Designing a minibinder against MND1

Meiotic nuclear division protein 1 homolog, or MND1, is a protein that helps chromosomes recombine during meiosis. The site considered here spans several strands and the loops and helices beside them, with a mixture of aromatic, aliphatic and polar side chains.

The target sequence is: MSKRKGVSAEEKRTRMLELFYEKKEFFQLKDLEKIAPKEKGIIVNSVKDVLQSLVDDGLVDTDKIGTSMYFWSFPSKATNNRKRKLEETTNKYEGTSKKLKAITEELEQAKLNREESKERDDLLGQLIDLELERDELLKKCAEYEKNDPRIIQKIQAQLEVTLHYVN

The starting design is a helical minibinder of 84 residues: MSREELERLYDEVARIPDPEAFARAAPALRERLEAVGGGDTSPDFGFALLILRRVEREPPTDPEEFGDFRDVLLNLLRRLIRAA

Predicted structure:
Amino acid sequence: MSKRKGVSAEEKRTRMLELFYEKKEFFQLKDLEKIAPKEKGIIVNSVKDVLQSLVDDGLVDTDKIGTSMYFWSFPSKATNNRKRKLEETTNKYEGTSKKLKAITEELEQAKLNREESKERDDLLGQLIDLELERDELLKKCAEYEKNDPRIIQKIQAQLEVTLHYVN
Amino acid sequence: MSREELERLYDEVARIPDPEAFARAAPALRERLEAVGGGDTSPDFGFALLILRRVEREPPTDPEEFGDFRDVLLNLLRRLIRAA
């Protein structure tokens, strides 16, 4: 048991975004310092730094009224951010799949020429690396889908097409 | 703050049908809201101005984003009308 294990920095960010999406309100920092500990278990001392990291990453919007800073993030921003990340990850997956196909084809030619060479060994290394990258990208796609069943359905269809093409 | 003008603003915002119309209307809506407020410092008034400035600066292109901004703006206007 880690009896004093706190919430990770990334989990705190996720919980704060949930708070913004659930409330659909504009907040000052002092509002978040009252609400976030009670509703999301984010210790008061972390609130400012977590909020700033979300602003820096463009996940929370901010602006001023007079001398006061206000912060907000509405539910559509969550959906659009996940959609954008899914698009980015899918594009990387497609690029990796294309490279994998090309290297697999080069390896087949090397087998036909029966060449035990540094070239063949280099291609095998690249194949292993790209397979690992593929698997990691698939995990990230699944993570971005958790809260949007329509995106899960789309990725599954696209993955099936891509896997058929690669294999 | 004029309740009647706030109600007219509310009705106009409620009739906005899409993101492009929102972007076109936002500058005029902001100017009218500023005129009605006359320097009002209430949080709801400030938030309504922030939404309109955000729409002017970075117009929504996505129906879901448009809906969020319009709905929050309508709710803020409703609260301002109640307080007027």

None of these binders has been made or tested, so all structures and binding effects are predictions. Each mutant adds one substitution to the parent, meaning the best design so far.

The binder's Ile51, in helix 3, rests against target Phe26. Can we change isoleucine 51 to valine without losing binding? Yes, predicted binding holds steady. Valine still reaches Phe26, so the extra carbon seems dispensable, but with nothing gained the parent stays.

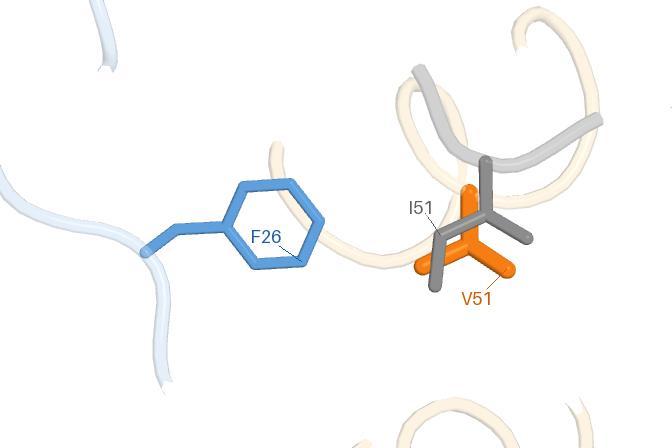
Isoleucine 51 to valine beside target Phe26, with the old side chain gray, the new one orange and the target blue. Only one of the repeated predictions is pictured each time, with dashes for its possible hydrogen bonds; the text follows the consensus of the predictions, so the two can differ.

The binder's Leu76, in helix 4, has no lasting contact with the target. Does leucine 76 to valine favour binding or disfavour it? The prediction favours it, and this mutant becomes the parent. Valine makes no lasting contact either, so the contacts leave the gain unexplained.

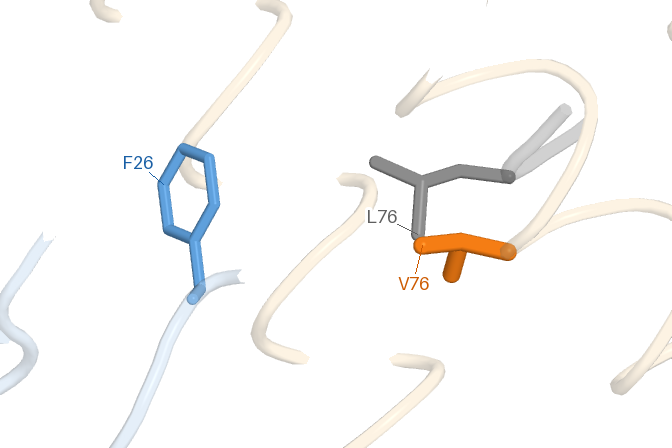
Leucine 76 to valine, shown with target Phe26.

Glu64, in the binder's helix 4, forms a salt bridge with target Arg150. Does changing glutamate 64 to tyrosine gain or lose affinity? Neither, as modelled, and glutamate stays. Tyrosine gives up the bridge and only grazes target Ser76, suggesting that this charge pair adds little.

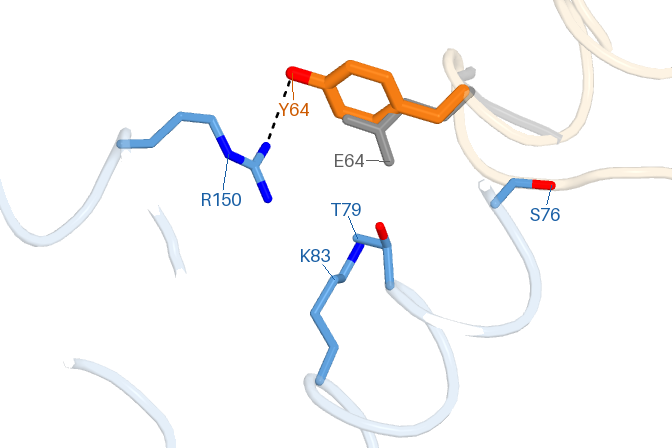
Glutamate 64 to tyrosine, with target Ser76, Thr79, Lys83 and Arg150.

Gly46, in the binder's helix 3, just brushes target Ile65. Which way does affinity move with glycine 46 to histidine? Upward, in the prediction, and histidine is carried forward. It lies against target Ile65 and Tyr70 and hydrogen bonds to the tyrosine, while binder Leu49 also settles onto Ile65. The polar ring probably fills space that glycine leaves empty.

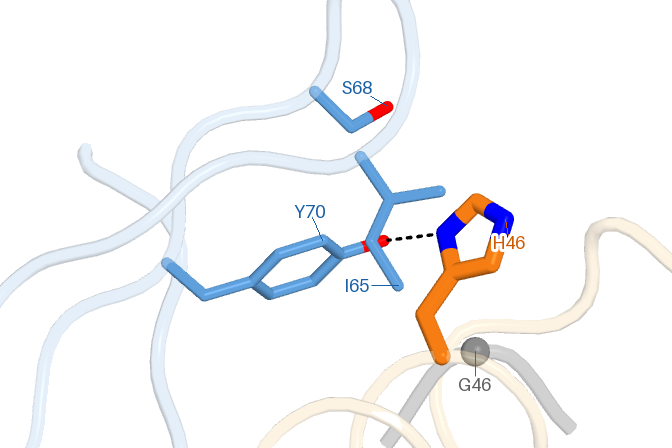
Glycine 46 to histidine, with target Ile65, Ser68 and Tyr70.

On the same helix, binder Arg53 makes a salt bridge with target Asp63 and a hydrogen bond to the backbone of target Lys64. Could arginine 53 to glutamate cost the binder some grip? Yes, the predicted grip loosens sharply. No reliable bound arrangement emerges, probably because glutamate repels Asp63 and cannot donate that hydrogen bond.

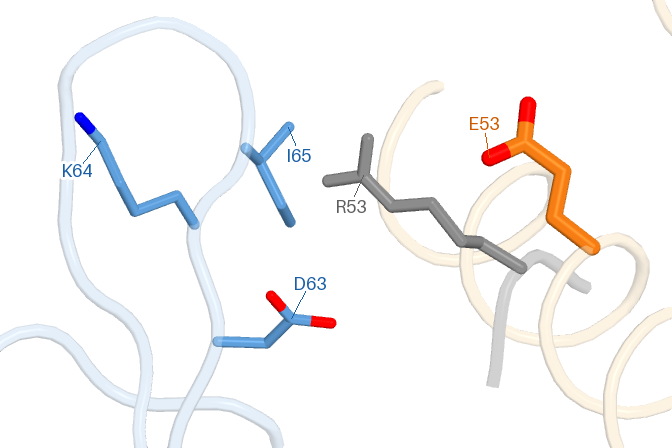
Arginine 53 to glutamate, with target Asp63, Lys64 and Ile65.

Arg79, in the binder's helix 4, pairs with the negative charge of target Glu25. Is it safe to change arginine 79 to glutamine? No, binding is expected to drop steeply. The mutant cannot be placed on the target with confidence. Glutamine is polar but neutral, which suggests that the positive charge matters here.

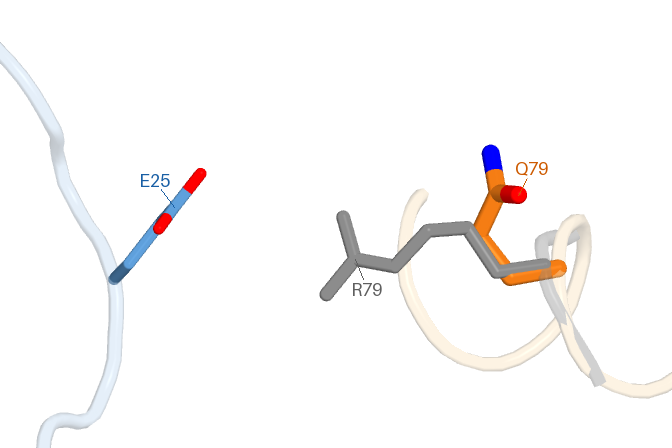
Arginine 79 to glutamine, with target Glu25.

The binder's Phe69, also in helix 4, leans on target Phe74. Does phenylalanine 69 to leucine help binding or hurt it? It hurts predicted binding badly and leaves the binder's position uncertain. Hydrophobicity alone seems insufficient, perhaps because a branched side chain cannot meet Phe74 as a flat ring does.

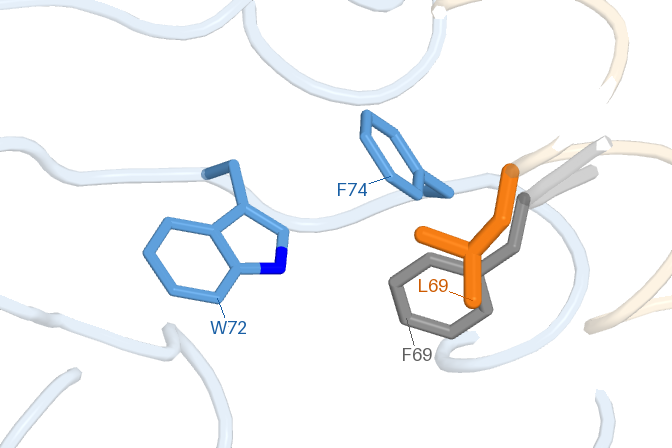
Phenylalanine 69 to leucine, with target Trp72 and Phe74.

Pro43, in the binder's helix 3, makes glancing contact with target Tyr70. Does the proline 43 to leucine mutant gain or lose affinity relative to the parent? It is predicted to lose a great deal. Leucine presses against Tyr70, but binder His46 loses its packing and hydrogen bond there, and binder Leu49 leaves target Ile65. The new contact apparently displaces more useful ones.

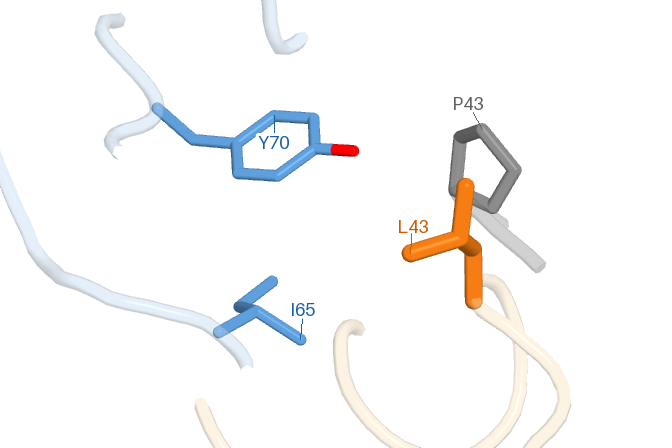
Proline 43 to leucine, with target Ile65 and Tyr70.

Asp68, in the binder's helix 4, sits against target Lys24 and Phe74, forms a salt bridge with the lysine, and hydrogen bonds to the backbone and side chain of target Ser76. Where does affinity go with aspartate 68 to serine? Far downward, by prediction, with no convincing complex. Serine, shorter and uncharged, probably cannot hold these partners at once.

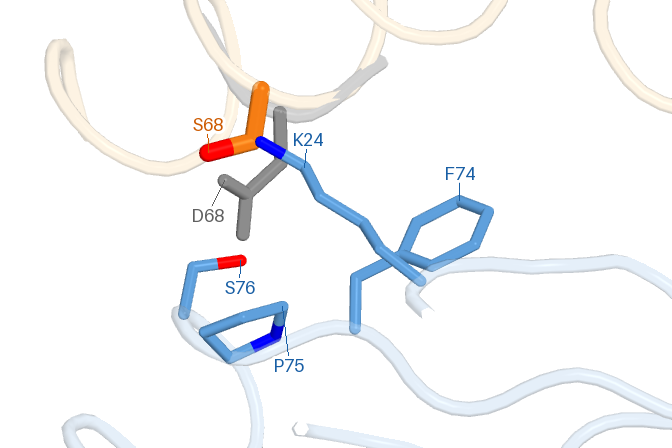
Aspartate 68 to serine, laid onto the parent's pose, with target Lys24, Phe74, Pro75 and Ser76.

The binder's Leu50, in helix 3, nestles among target Phe26, Asp63, Ile65 and Tyr70. Could leucine 50 to arginine weaken the binder's hold? Yes, the modelled hold is much weaker, and no dependable binding mode appears. Even with Asp63 nearby, this largely nonpolar patch seems a poor home for a long, charged side chain.

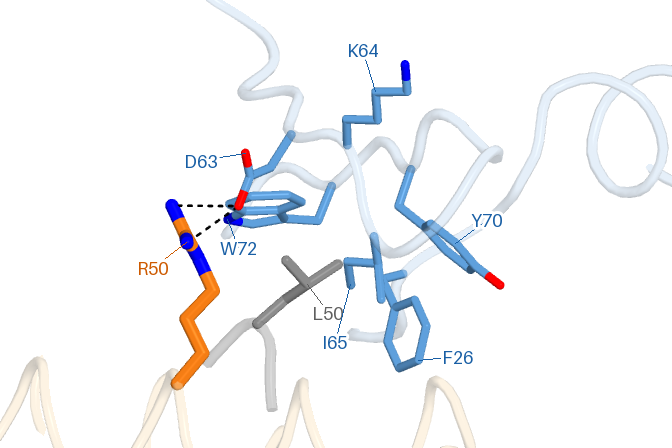
Leucine 50 to arginine, with target Phe26, Asp63, Ile65, Tyr70 and Trp72.

The binder's His46 touches target Ile65 and Tyr70 and hydrogen bonds to the latter. Can we switch histidine 46 to glutamine without a penalty? No, predicted binding drops, so histidine stays. Glutamine keeps Ile65 but loses Tyr70, and binder Leu49 slips off Ile65. Although glutamine can form hydrogen bonds, the ring's shape appears better suited to engaging this tyrosine.

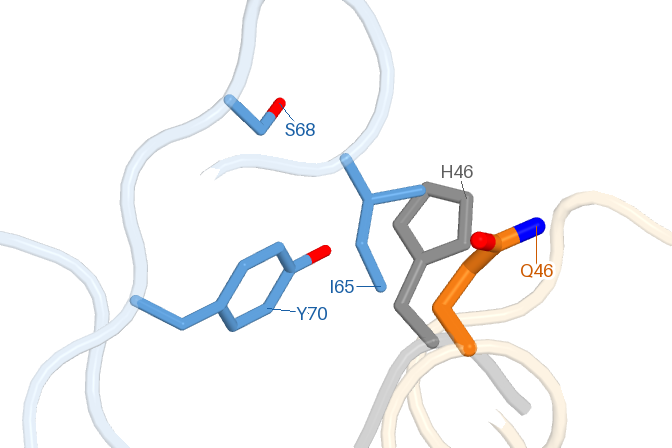
Histidine 46 to glutamine, with target Ile65, Ser68 and Tyr70.

The parent still has Phe69 against target Phe74. Does phenylalanine 69 to tyrosine favour binding or disfavour it? It strongly favours predicted binding, and this mutant becomes the parent. Tyrosine keeps Phe74 and adds packing and a hydrogen bond with target Trp72. Elsewhere, binder Pro43 settles onto target Tyr70, and binder Arg54 bridges to target Asp61, though it also nears the like charge of target Lys77. The hydroxyl likely supplies a polar anchor while preserving the ring's fit.

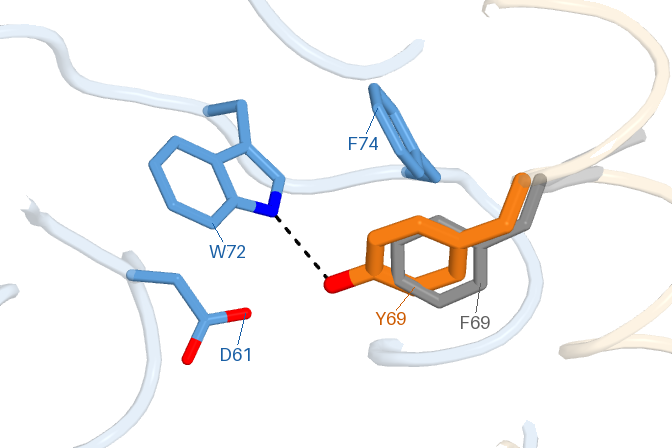
Phenylalanine 69 to tyrosine, with target Asp61, Trp72 and Phe74.

In this parent, Leu50 contacts target Asp63, Ile65 and Tyr70. Is affinity gained or lost with leucine 50 to glutamine? The computed loss is large, and the binder finds no clear seat. Since neutral glutamine fares poorly as well as arginine, the problem is probably polarity where the target prefers a hydrocarbon.

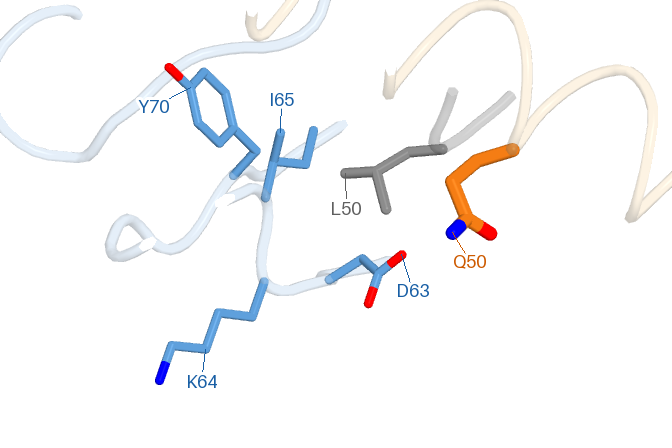
Leucine 50 to glutamine, with target Asp63, Lys64, Ile65 and Tyr70.

The binder's Tyr69 lies against target Trp72 and Phe74, with a hydrogen bond to Trp72. Which direction does affinity take with tyrosine 69 to tryptophan? Steeply downward, as modelled. The new ring keeps Phe74 but loses Trp72, and the binder shifts. Some contacts form, including binder Phe47 with target Tyr70, but binder Pro43 leaves target Phe26 and Tyr70, and binder His46 loses its hydrogen bond. The double ring is probably too bulky for the original fit.

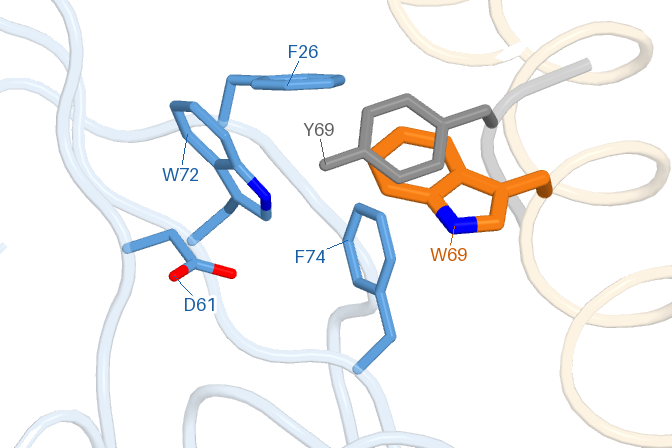
Tyrosine 69 to tryptophan, with target Phe26, Asp61, Trp72 and Phe74.

The binder's Glu64 rests on target Arg150 and pairs with its charge. Could glutamate 64 to aspartate cost any grip? No, the predicted grip stays about the same, and the parent is kept. Aspartate loses Arg150 and only skims target Ser76, while binder Tyr69 loses its packing with target Trp72. As with tyrosine at position 64, the salt bridge looks optional.

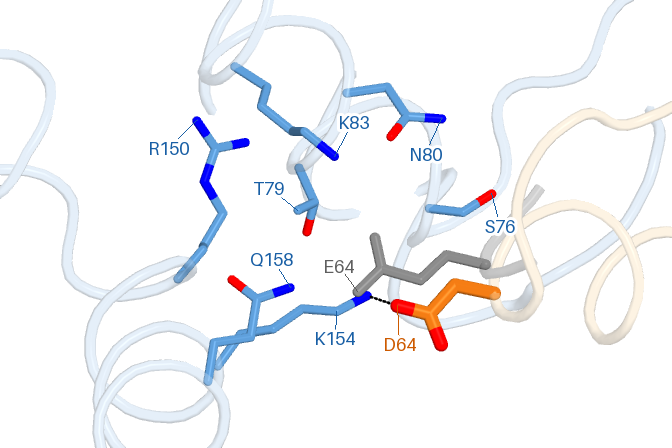
Glutamate 64 to aspartate, with target Ser76, Thr79, Asn80 and Arg150.

The binder's Pro43 now sits against target Phe26 and Tyr70. Can we change proline 43 to tyrosine and keep binding intact? No, binding is expected to fall sharply. Tyrosine retains only Tyr70. Binder Leu50 and Ile51 gain target Phe26, and binder Arg54 meets target Trp72, but binder Phe47 loses target Trp72 and Phe74, and binder Leu49 loses target Ile65. Like leucine at 43, this larger residue seems to disturb how helix 3 sits.

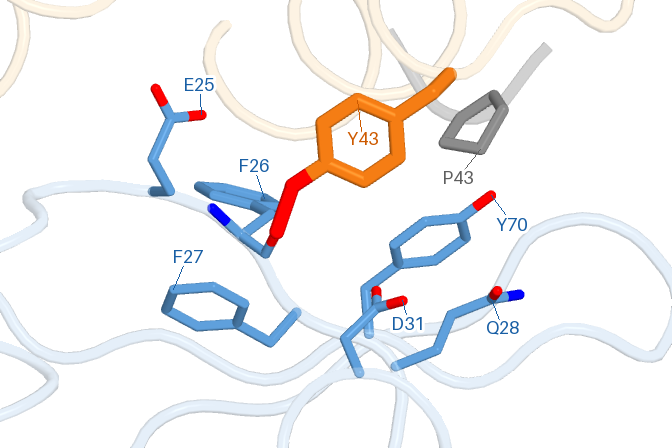
Proline 43 to tyrosine, with target Glu25, Phe26, Gln28 and Tyr70.

The best design overall carries leucine 76 to valine, glycine 46 to histidine and phenylalanine 69 to tyrosine. It is predicted to bind far better than the start, with a confidently modelled interface.

Its sequence is: MSREELERLYDEVARIPDPEAFARAAPALRERLEAVGGGDTSPDFHFALLILRRVEREPPTDPEEFGDYRDVLLNVLRRLIRAA

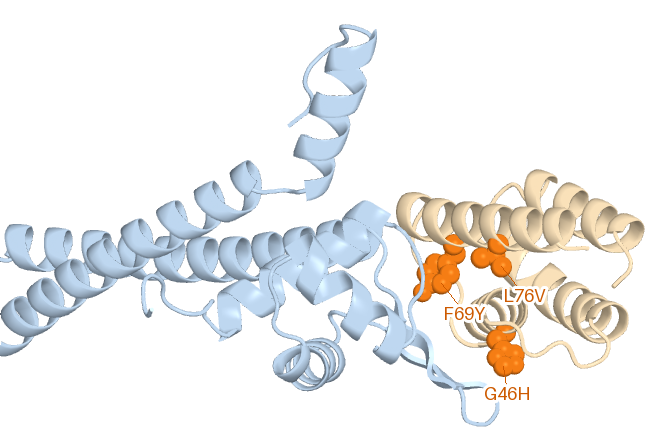
The final complex, with the target pale blue, the binder pale orange and the side chains that differ from the start as orange spheres.

The predictions favour a binder whose helices 3 and 4 cover the target's nonpolar surface with closely fitting side chains. On the binder, that means compact proline at 43, histidine at 46 for target Ile65 and Tyr70, nonpolar leucine at 50, and tyrosine at 69 for target Trp72 and Phe74. Binder Phe47 also meets the target's aromatic rings, though no mutant tests it. Around this core, the predictions favour matched charges: binder Arg53 with target Asp63, binder Asp68 with target Lys24, and binder Arg79 with target Glu25.

Binder positions 51 and 64 tolerate the substitutions tried, and valine is preferred to leucine at 76 for unclear reasons. The predictions argue against removing or reversing those three matched charges, putting a polar residue at 50, adding bulk at 43, giving up the ring at 46, or replacing the single ring at 69 with an aliphatic side chain or a larger ring.